# Redesigning a minibinder for a bacterial IS200/IS605 family transposase

Target transposase: MSQSYIRCLVHLVWSTHNRVPVISPDVRGRLHAYLGGVVRTAGAHAHVIGGTDDHVHLLLSLTATKTIMEIVRAAKGVSSRWMHENGVPEFRWQDGYGAFSVAAEAQERVEAYIRRQEEHHRVVSFQEEFLEFLRRNNVEYDPRYIWT

Starting binder: EKELYEYKLTVFYKDKNGKPKKVVAEFVVEKDDKNQIGFFAYFVLKFLAAVEGAKDIKFKLEQ

The two are predicted to dock like this:
């Protein structure tokens, strides 16, 4: 058994600073490919990377030697510099991330989901979109989690 | 040097066959950054609806 790595699939999400929509289609594919290399250097394997103009989704396998936070910080630092060099001189990531585990049997479905992430043609605000999603899906929620 | 805080989102739902399920997500954000908390929560819920066919969704958030 290779005890240096764990079969642990994690779905990660993080966004641009203040969710500014600066990951244009012109650079997005290159950024996603670059992120794949960066997380591999940091000790993880990216099965798929996707996202839109203001965020990225990653499906990773982690090693036993690095935390999620360490991988994310390394990836953000290096890719931010890359974006500055590739036509987005004001680029910044937002601090922080969201993460959740993915069961091994779900891997293919999750990869397909991440590959099909598309930009919203913003007819309504994000807040309106989220509230409509909650109503449509009859989700119970605490209003204190709803932002302005 | 902003301090980051961990939040745990727990989502309870029924899959497409009506079987009860639970998912736990970790959010690492600046203290009380409601915009980022909501953003990550939405992506978890949207993912569950799209990929797992989640219905009867309820969630709670803890620090």
């Amino acid at each position: 058994m290779s005890q240096s790595y764990i079969r642990c699939l994690v779905h990660l999400v993080w966004s641009t600073h203040n969710r500014v929509p600066v990951i244009s289609p012109d650079v997005r594919g290159r950024l996603h490919a670059y992120l794949g290399g960066v997380v591999r250097t940091a000790g993880a394997h990216a099965h798929v990377i996707g996202g839109t103009d203001d965020h990225v989704h990653l499906l990773l396998s982690l090693t036993a030697t690095k935390t999620i936070m360490e991988i994310v910080r390394a990836a953000k630092g290096v890719s931010s510099r890359w974006m500055h060099e590739n036509g987005v001189p004001e680029f910044r990531w937002q601090d922080g991330y969201g993460a959740f585990s993915v069961a091994a049997e779900a891997q293919e479905r999750v990869e397909a989901y991440i590959r099909r992430q598309e930009e919203h043609h913003r007819v309504v605000s994000f807040q309106e979109e989220f509230l409509e999603f909650l109503r449509r899906n009859n989700v119970e929620y605490d209003p204190r989690y709803i932002w302005t | 040097e902003k301090e980051l805080y961990e939040y745990k989102l727990t989502v309870f739902y029924k899959d497409k066959n009506g079987k009860p399920k639970k998912v736990v997500a970790e959010f690492v954000v600046e203290k009380d950054d409601k915009n980022q908390i909501g953003f990550f929560a939405y992506f978890v819920l949207k993912f569950l609806a799209a990929v797992e066919g989640a219905k009867d969704i309820k969630f709670k958030l803890e620090q």

Binding has not been measured, and every structure and outcome here is a computer prediction.

## Variant 1

Binder Glu26 forms a backbone hydrogen bond with target Ala99, and binder Leu61 rests on target Tyr145. What do Glu26→Val and Leu61→Ile do?

The variant comes out far behind in the prediction, so the starting design remains the incumbent. Both new residues keep the old interactions, leaving the loss unexplained.

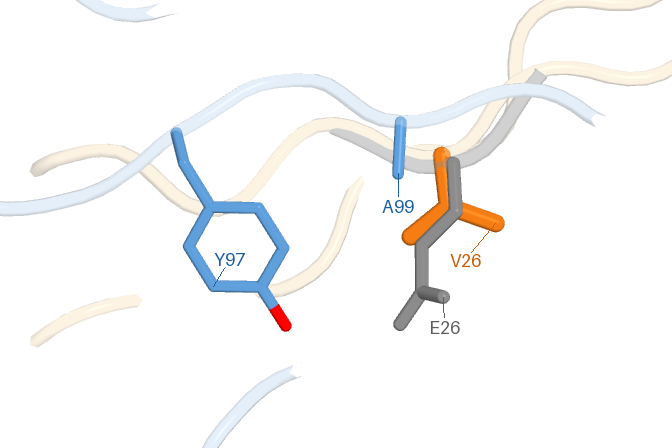
Glu26→Val near target Tyr97 and Ala99, with the old side chain gray, the new one orange and target residues blue. Only one of the repeated predictions is pictured each time, with dashes for its possible hydrogen bonds; only those that persist from model to model count as bonds in the text.

## Variant 2

In the binder's helix, Phe47 meets target His11, Phe100, Val110 and Tyr113, while strand residue Phe59 meets target Val139 and Tyr141. How do Phe47→His and Phe59→Tyr fare?

They are predicted to stabilize the complex, and both enter the incumbent. Tyr59 keeps the same partners. His47 gives up Tyr113 but hydrogen-bonds to His11, suggesting that this largely hydrophobic pocket welcomes a polar ring.

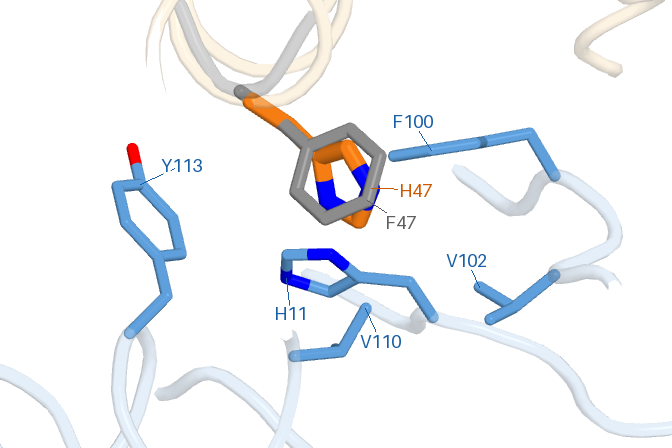
Phe47→His among target His11, Phe100, Val110 and Tyr113.

## Variant 3

Binder Gln36 hydrogen-bonds to the backbone of target Asp95, and binder Gly38 only grazes target Phe126 and Phe130. What follows from Gln36→Phe with Gly38→Asn?

Predicted binding is much worse. Phe36 lies against target Asn18, Arg19 and Gln94, while Asn38 meets Phe130 and bonds to the target's Tyr145 backbone. Losing glutamine's hydrogen bond or crowding glycine's space may outweigh these additions.

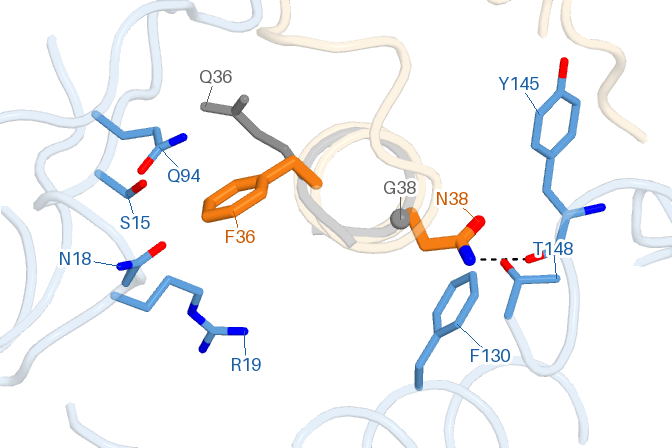
Gln36→Phe and Gly38→Asn with target Asn18, Arg19, Gln94, Phe130 and Tyr145.

## Variant 4

On the binder's helix, Lys34 skims target Arg144 and Trp147, and Phe43 sits against target Val13, His55 and His57. What is the effect of Lys34→Ile and Phe43→Leu?

This variant comes out ahead in the prediction and becomes the incumbent. Ile34 settles on Trp147, and Leu43 retains phenylalanine's partners. Elsewhere, binder Phe40 reaches target Trp14, His47 regains Tyr113, and binder Gln36 switches its bond to target Ser15. Closer hydrophobic packing is a plausible cause, though neither replacement is isolated.

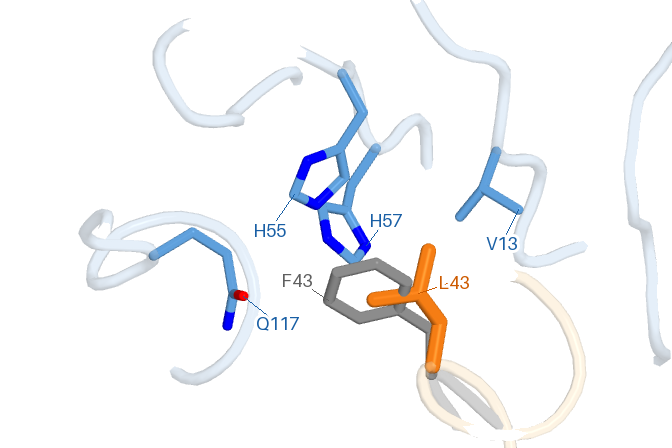
Phe43→Leu beside target Val13, His55 and His57.

## Variant 5

Binder Leu45 leans on target Phe133, and binder Leu61 on target Tyr145. How does the complex respond to Leu45→Asp and Leu61→Ile?

The pair is predicted to be strongly deleterious, and no reliable binding arrangement emerges. A carboxylate probably suits Phe133's nonpolar surroundings poorly, but Leu61→Ile also appears in variant 1 and may contribute.

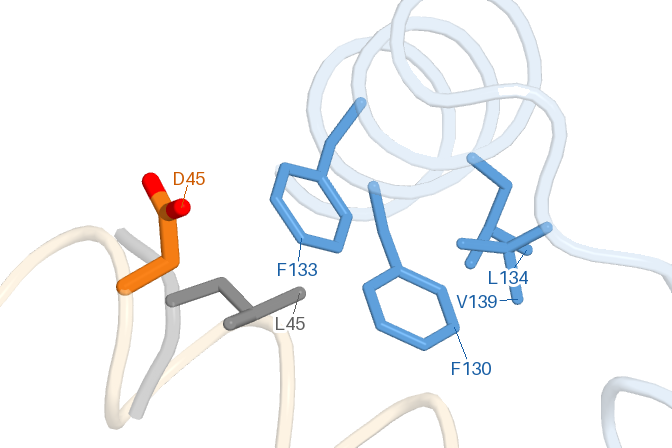
Leu45→Asp near target Phe130, Phe133, Leu134 and Val139.

## Variant 6

Binder Val23 touches target Phe100, while binder Asn35 just brushes target Gln127 and Trp147. What happens with Val23→Thr and Asn35→His?

The predicted effect is neutral, and the incumbent stays. Threonine, shaped much like valine, still touches Phe100. His35 only skirts target Gln127 and Thr148, so little seems to depend on it.

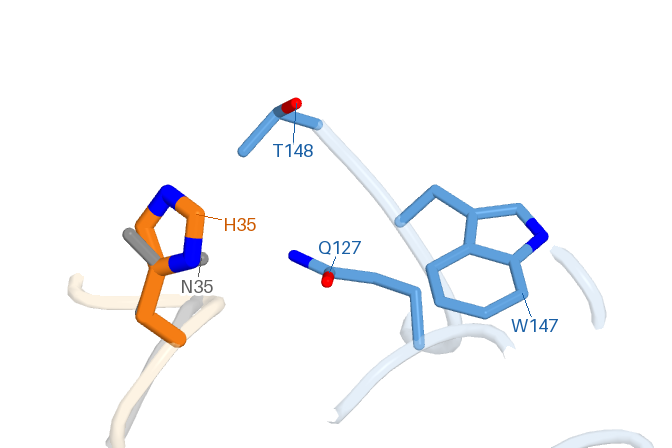
Asn35→His near target Gln127, Trp147 and Thr148.

## Variant 7

Binder loop residue Glu30 lies near the like-charged target Asp95, and binder Phe40 covers target Val13, Trp14, Tyr97 and Gly98. Where do Glu30→Val and Phe40→Met leave the design?

It comes out behind in the prediction. Val30 touches Asp95 without the charge repulsion, but Met40 retains only Tyr97. Any electrostatic relief seems too small to repay the loss of the broad ring.

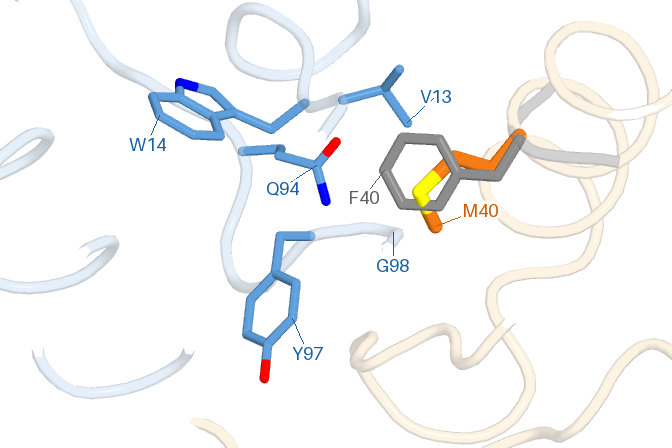
Phe40→Met with target Val13, Trp14, Tyr97 and Gly98.

## Variant 8

Binder Val28 touches target Met69 and Tyr97, pairing with the latter's backbone, while binder Phe40 covers target Val13, Trp14, Tyr97 and Gly98. How do Val28→Met and Phe40→Tyr compare?

The prediction puts them level with the incumbent, which is kept. Both preserve all those interactions. Flexible methionine apparently fits at 28, and tyrosine supplies a similar flat ring at 40.

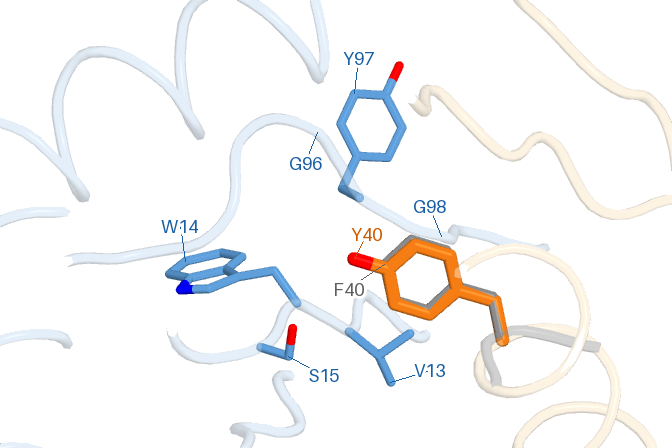
Phe40→Tyr with target Val13, Trp14, Tyr97 and Gly98.

## Variant 9

Binder Ile34 rests on target Trp147, and binder His47 hydrogen-bonds to target His11. What comes of Ile34→Lys and His47→Tyr?

The variant is predicted to bind worse. Lys34 still reaches Trp147, and Tyr47 fills histidine's pocket but lacks the His11 bond. That bond may well matter, although the return to lysine clouds the attribution.

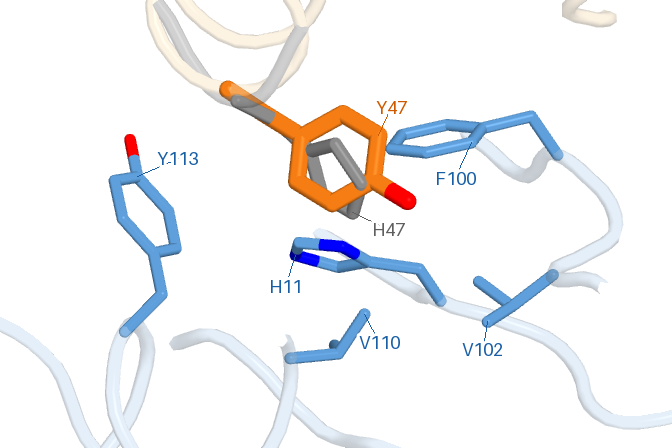
His47→Tyr among target His11, Phe100, Val110 and Tyr113.

## Variant 10

Binder loop residue Leu4 touches target Asp95, and binder Ile34 touches target Trp147. What does the model make of Leu4→Arg with Ile34→Ala?

It predicts that they greatly destabilize the complex. Arg4 meets target Met69 but approaches the similarly positive target Arg73, and Ala34 trades Trp147 for target Tyr145. Binder residues 57 and 59 also lose their backbone bonds to target Glu140. Repulsion and diminished hydrophobic cover could both contribute.

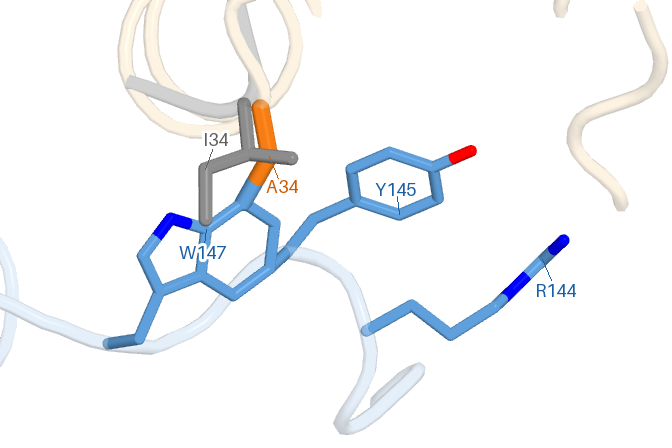
Ile34→Ala near target Arg144, Tyr145 and Trp147.

## Variant 11

Binder Ala49 contacts target Phe133, while binder Ile57 lies on target Val139 and bonds to the backbone of target Glu140. What do Ala49→Glu and Ile57→Asp bring?

Their predicted effect is severely deleterious. The binder shifts, and neither acid holds a lasting contact. This nonpolar patch probably offers nothing to replace the water a carboxylate must shed.

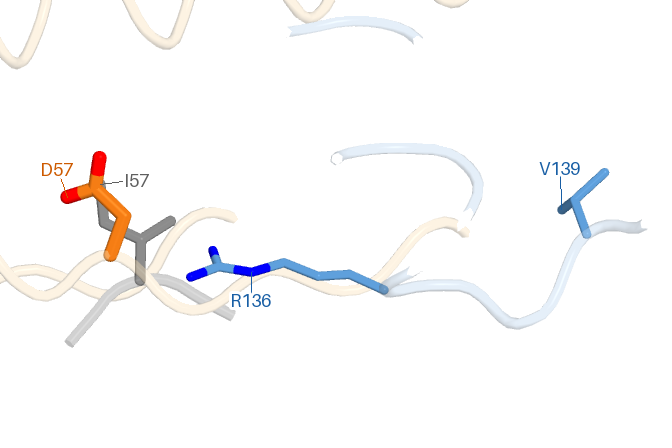
Ile57→Asp near target Arg136 and Val139.

## Variant 12

Binder Ile57 and Tyr59 both touch target Val139 and pair with the backbone of target Glu140, and Tyr59 also meets target Tyr141. How do Ile57→Val and Tyr59→Phe perform?

Predicted binding is essentially unchanged, so the incumbent stands. These interactions survive, and Phe59 adds target Leu134. The tyrosine hydroxyl looks dispensable, which points indirectly to His47 as the source of variant 2's gain.

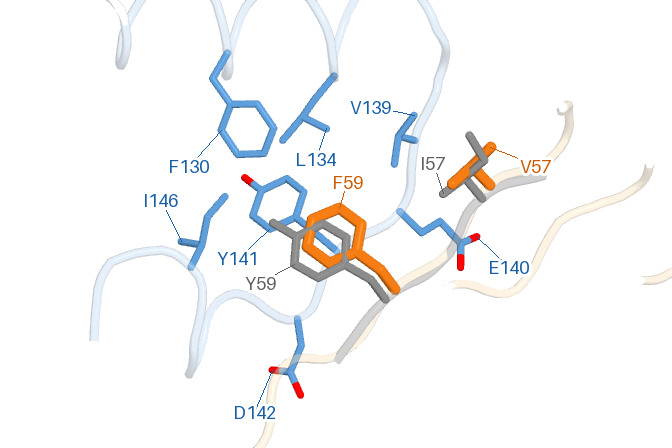
Ile57→Val and Tyr59→Phe with target Leu134, Val139, Glu140 and Tyr141.

## Variant 13

In the binder's second strand, Phe27 lies over target Gly98, and Val28 touches target Met69 and pairs with target Tyr97. What results from Phe27→Tyr and Val28→Pro?

The variant falls far behind in the prediction, with no dependable placement on the target. Proline lacks a backbone NH and probably disrupts strand pairing, though Tyr27 may share responsibility.

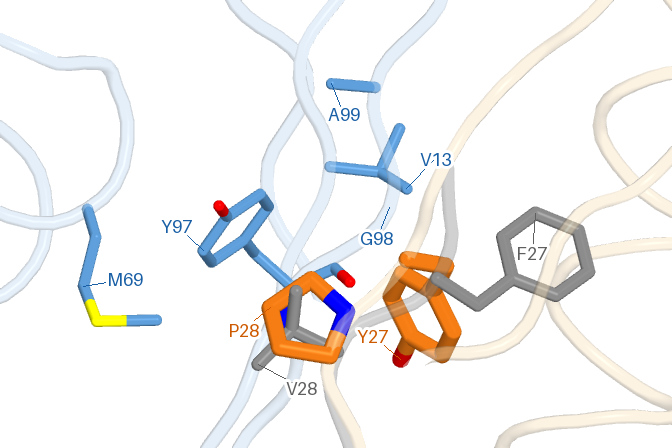
Val28→Pro and Phe27→Tyr, overlaid on the earlier design's pose, near target Met69, Tyr97 and Gly98.

## Variant 14

Binder Val28 sits against target Met69 and Tyr97, and binder Lys46 against target Phe133. What is expected from Val28→Phe and Lys46→Trp?

A large predicted destabilization follows. Phe28 keeps Tyr97 but loses Met69. Trp46 adds target Tyr113, while neighboring His47 loses its bond to target His11. The bulky rings may unsettle the surrounding fit.

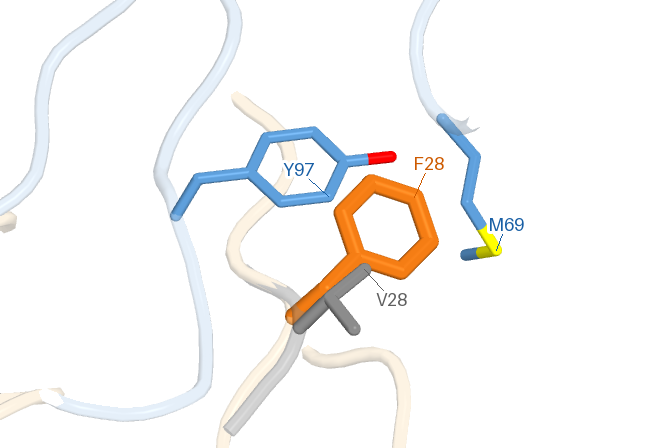
Val28→Phe beside target Met69 and Tyr97.

## Variant 15

Binder Ala25 faces target Phe100, and binder Phe27 faces target Gly98. How does Ala25→Arg combined with Phe27→Tyr turn out?

It is predicted to bind far worse, and the model cannot position the binder with confidence. Long, charged arginine may not fit where a methyl group meets Phe100, but Tyr27 again confounds the comparison.

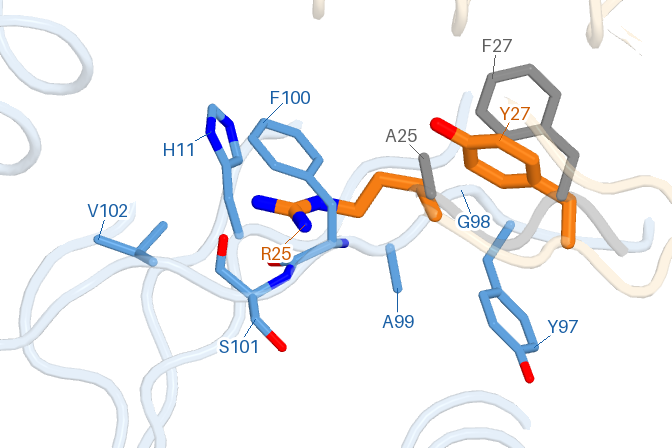
Ala25→Arg and Phe27→Tyr, overlaid on the earlier design's pose, near target Gly98, Ala99 and Phe100.

## Variant 16

Binder Phe40 spans target Val13, Trp14, Tyr97 and Gly98, and binder Leu61 meets target Tyr145. What changes with Phe40→Met and Leu61→Phe?

The replacements are predicted to destabilize the complex. Phe61 keeps Tyr145, while Met40 misses Trp14, as in variant 7. The repetition suggests that methionine fills this site less well than a ring.

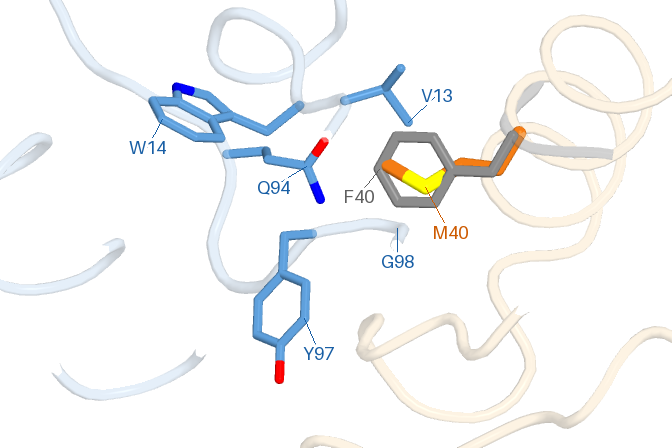
Phe40→Met near target Val13, Trp14, Tyr97 and Gly98.

## Variant 17

Binder Phe40 has target Trp14 among its partners, and binder Leu45 abuts target Phe133. What about Phe40→Leu with Leu45→Arg?

Together they are predicted to be deleterious. Leu40 loses Trp14, and Arg45 hardly reaches target Glu129 or Phe133. Binder Tyr42 and Lys46 also leave Phe133, so hydrophobic packing seems to suffer on both sides of the helix.

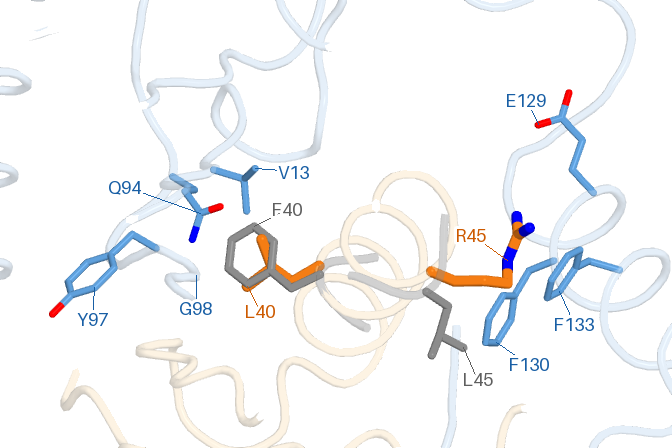
Phe40→Leu and Leu45→Arg with target Val13, Tyr97, Glu129 and Phe133.

## Variant 18

Binder Phe27 covers target Gly98, and binder Lys58 lies along target Glu140. What effect do Phe27→Val and Lys58→Phe have?

The prediction shows no appreciable difference, and the incumbent is retained. Val27 makes only glancing contact with Gly98 and target Tyr97, while Phe58 stays on Glu140. Neither the ring at 27 nor the charge at 58 appears essential.

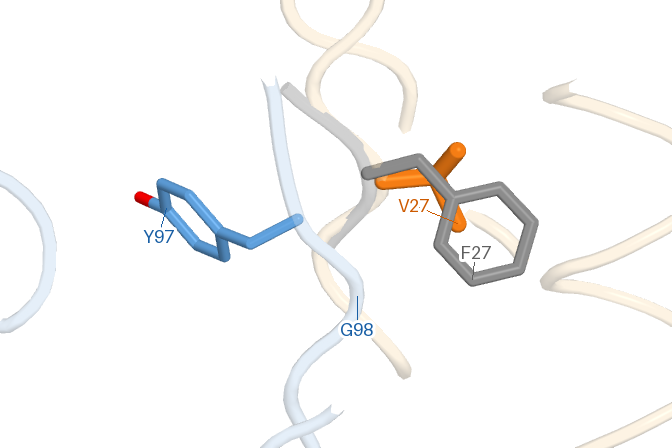
Phe27→Val beside target Tyr97 and Gly98.

## Variant 19

Binder Phe27 adjoins target Gly98, and binder Val28 adjoins target Met69 and Tyr97. How do Phe27→Tyr and Val28→Ile affect the complex?

They come out far behind in the prediction. Tyr27 touches Tyr97 and Gly98, and Ile28 keeps its backbone pairing but loses Met69. Every variant containing Tyr27 fares badly, so its hydroxyl may be unwelcome, though it is never tested alone.

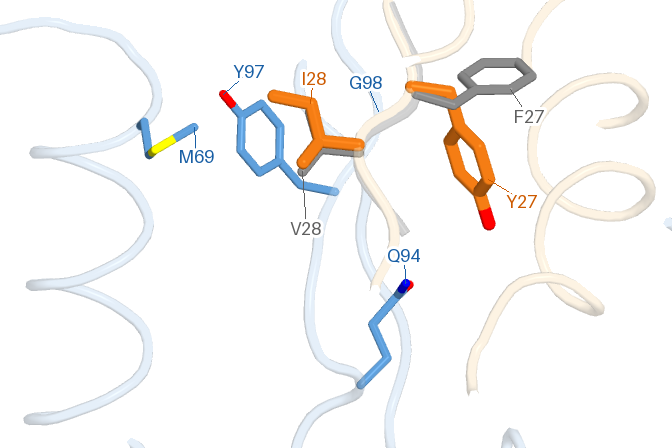
Val28→Ile and Phe27→Tyr with target Met69, Tyr97 and Gly98.

## What this target wants

The best design is variant 4, carrying Lys34→Ile, Phe43→Leu, Phe47→His and Phe59→Tyr, and it is predicted to bind far better than the starting binder.

Final binder: EKELYEYKLTVFYKDKNGKPKKVVAEFVVEKDDINQIGFFAYLVLKHLAAVEGAKDIKYKLEQ

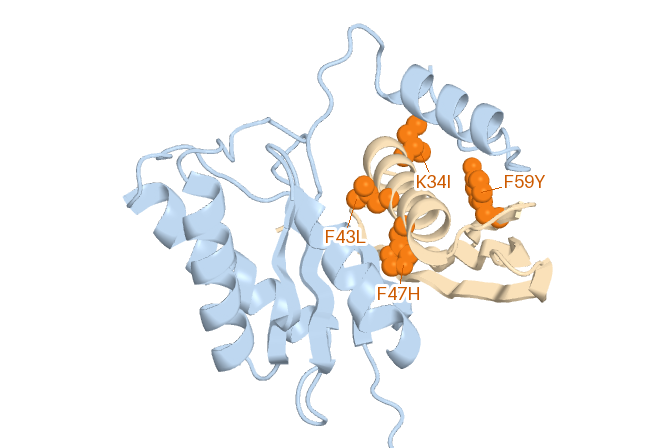
The final complex, with the target pale blue, the binder pale orange and side chains that differ from the start as orange spheres.

The predictions favor a largely hydrophobic helix flanked by backbone pairing, with binder residues 26 and 28 bonded to target Ala99 and Tyr97, and 57 and 59 to target Glu140. Because replacements come in pairs, individual preferences are inferences.

On the binder's helix, the favored choices are an aromatic ring at 40 reaching target Trp14, histidine at 47 bonding to target His11, isoleucine at 34 on target Trp147, leucine at 43 and polar glutamine at 36. Leu45 and Ala49 supply nonpolar cover for target Phe133. Beyond the helix, the model accepts valine or methionine at 28 against target Met69, isoleucine or valine at 57, and phenylalanine or tyrosine at 59.

The predictions disfavor charges at binder positions 45, 49 and 57, proline in the paired strand, and methionine or leucine at 40. They also argue for caution with added bulk at 25, 38 and 46, arginine at 4, tyrosine at 27 and isoleucine at 61.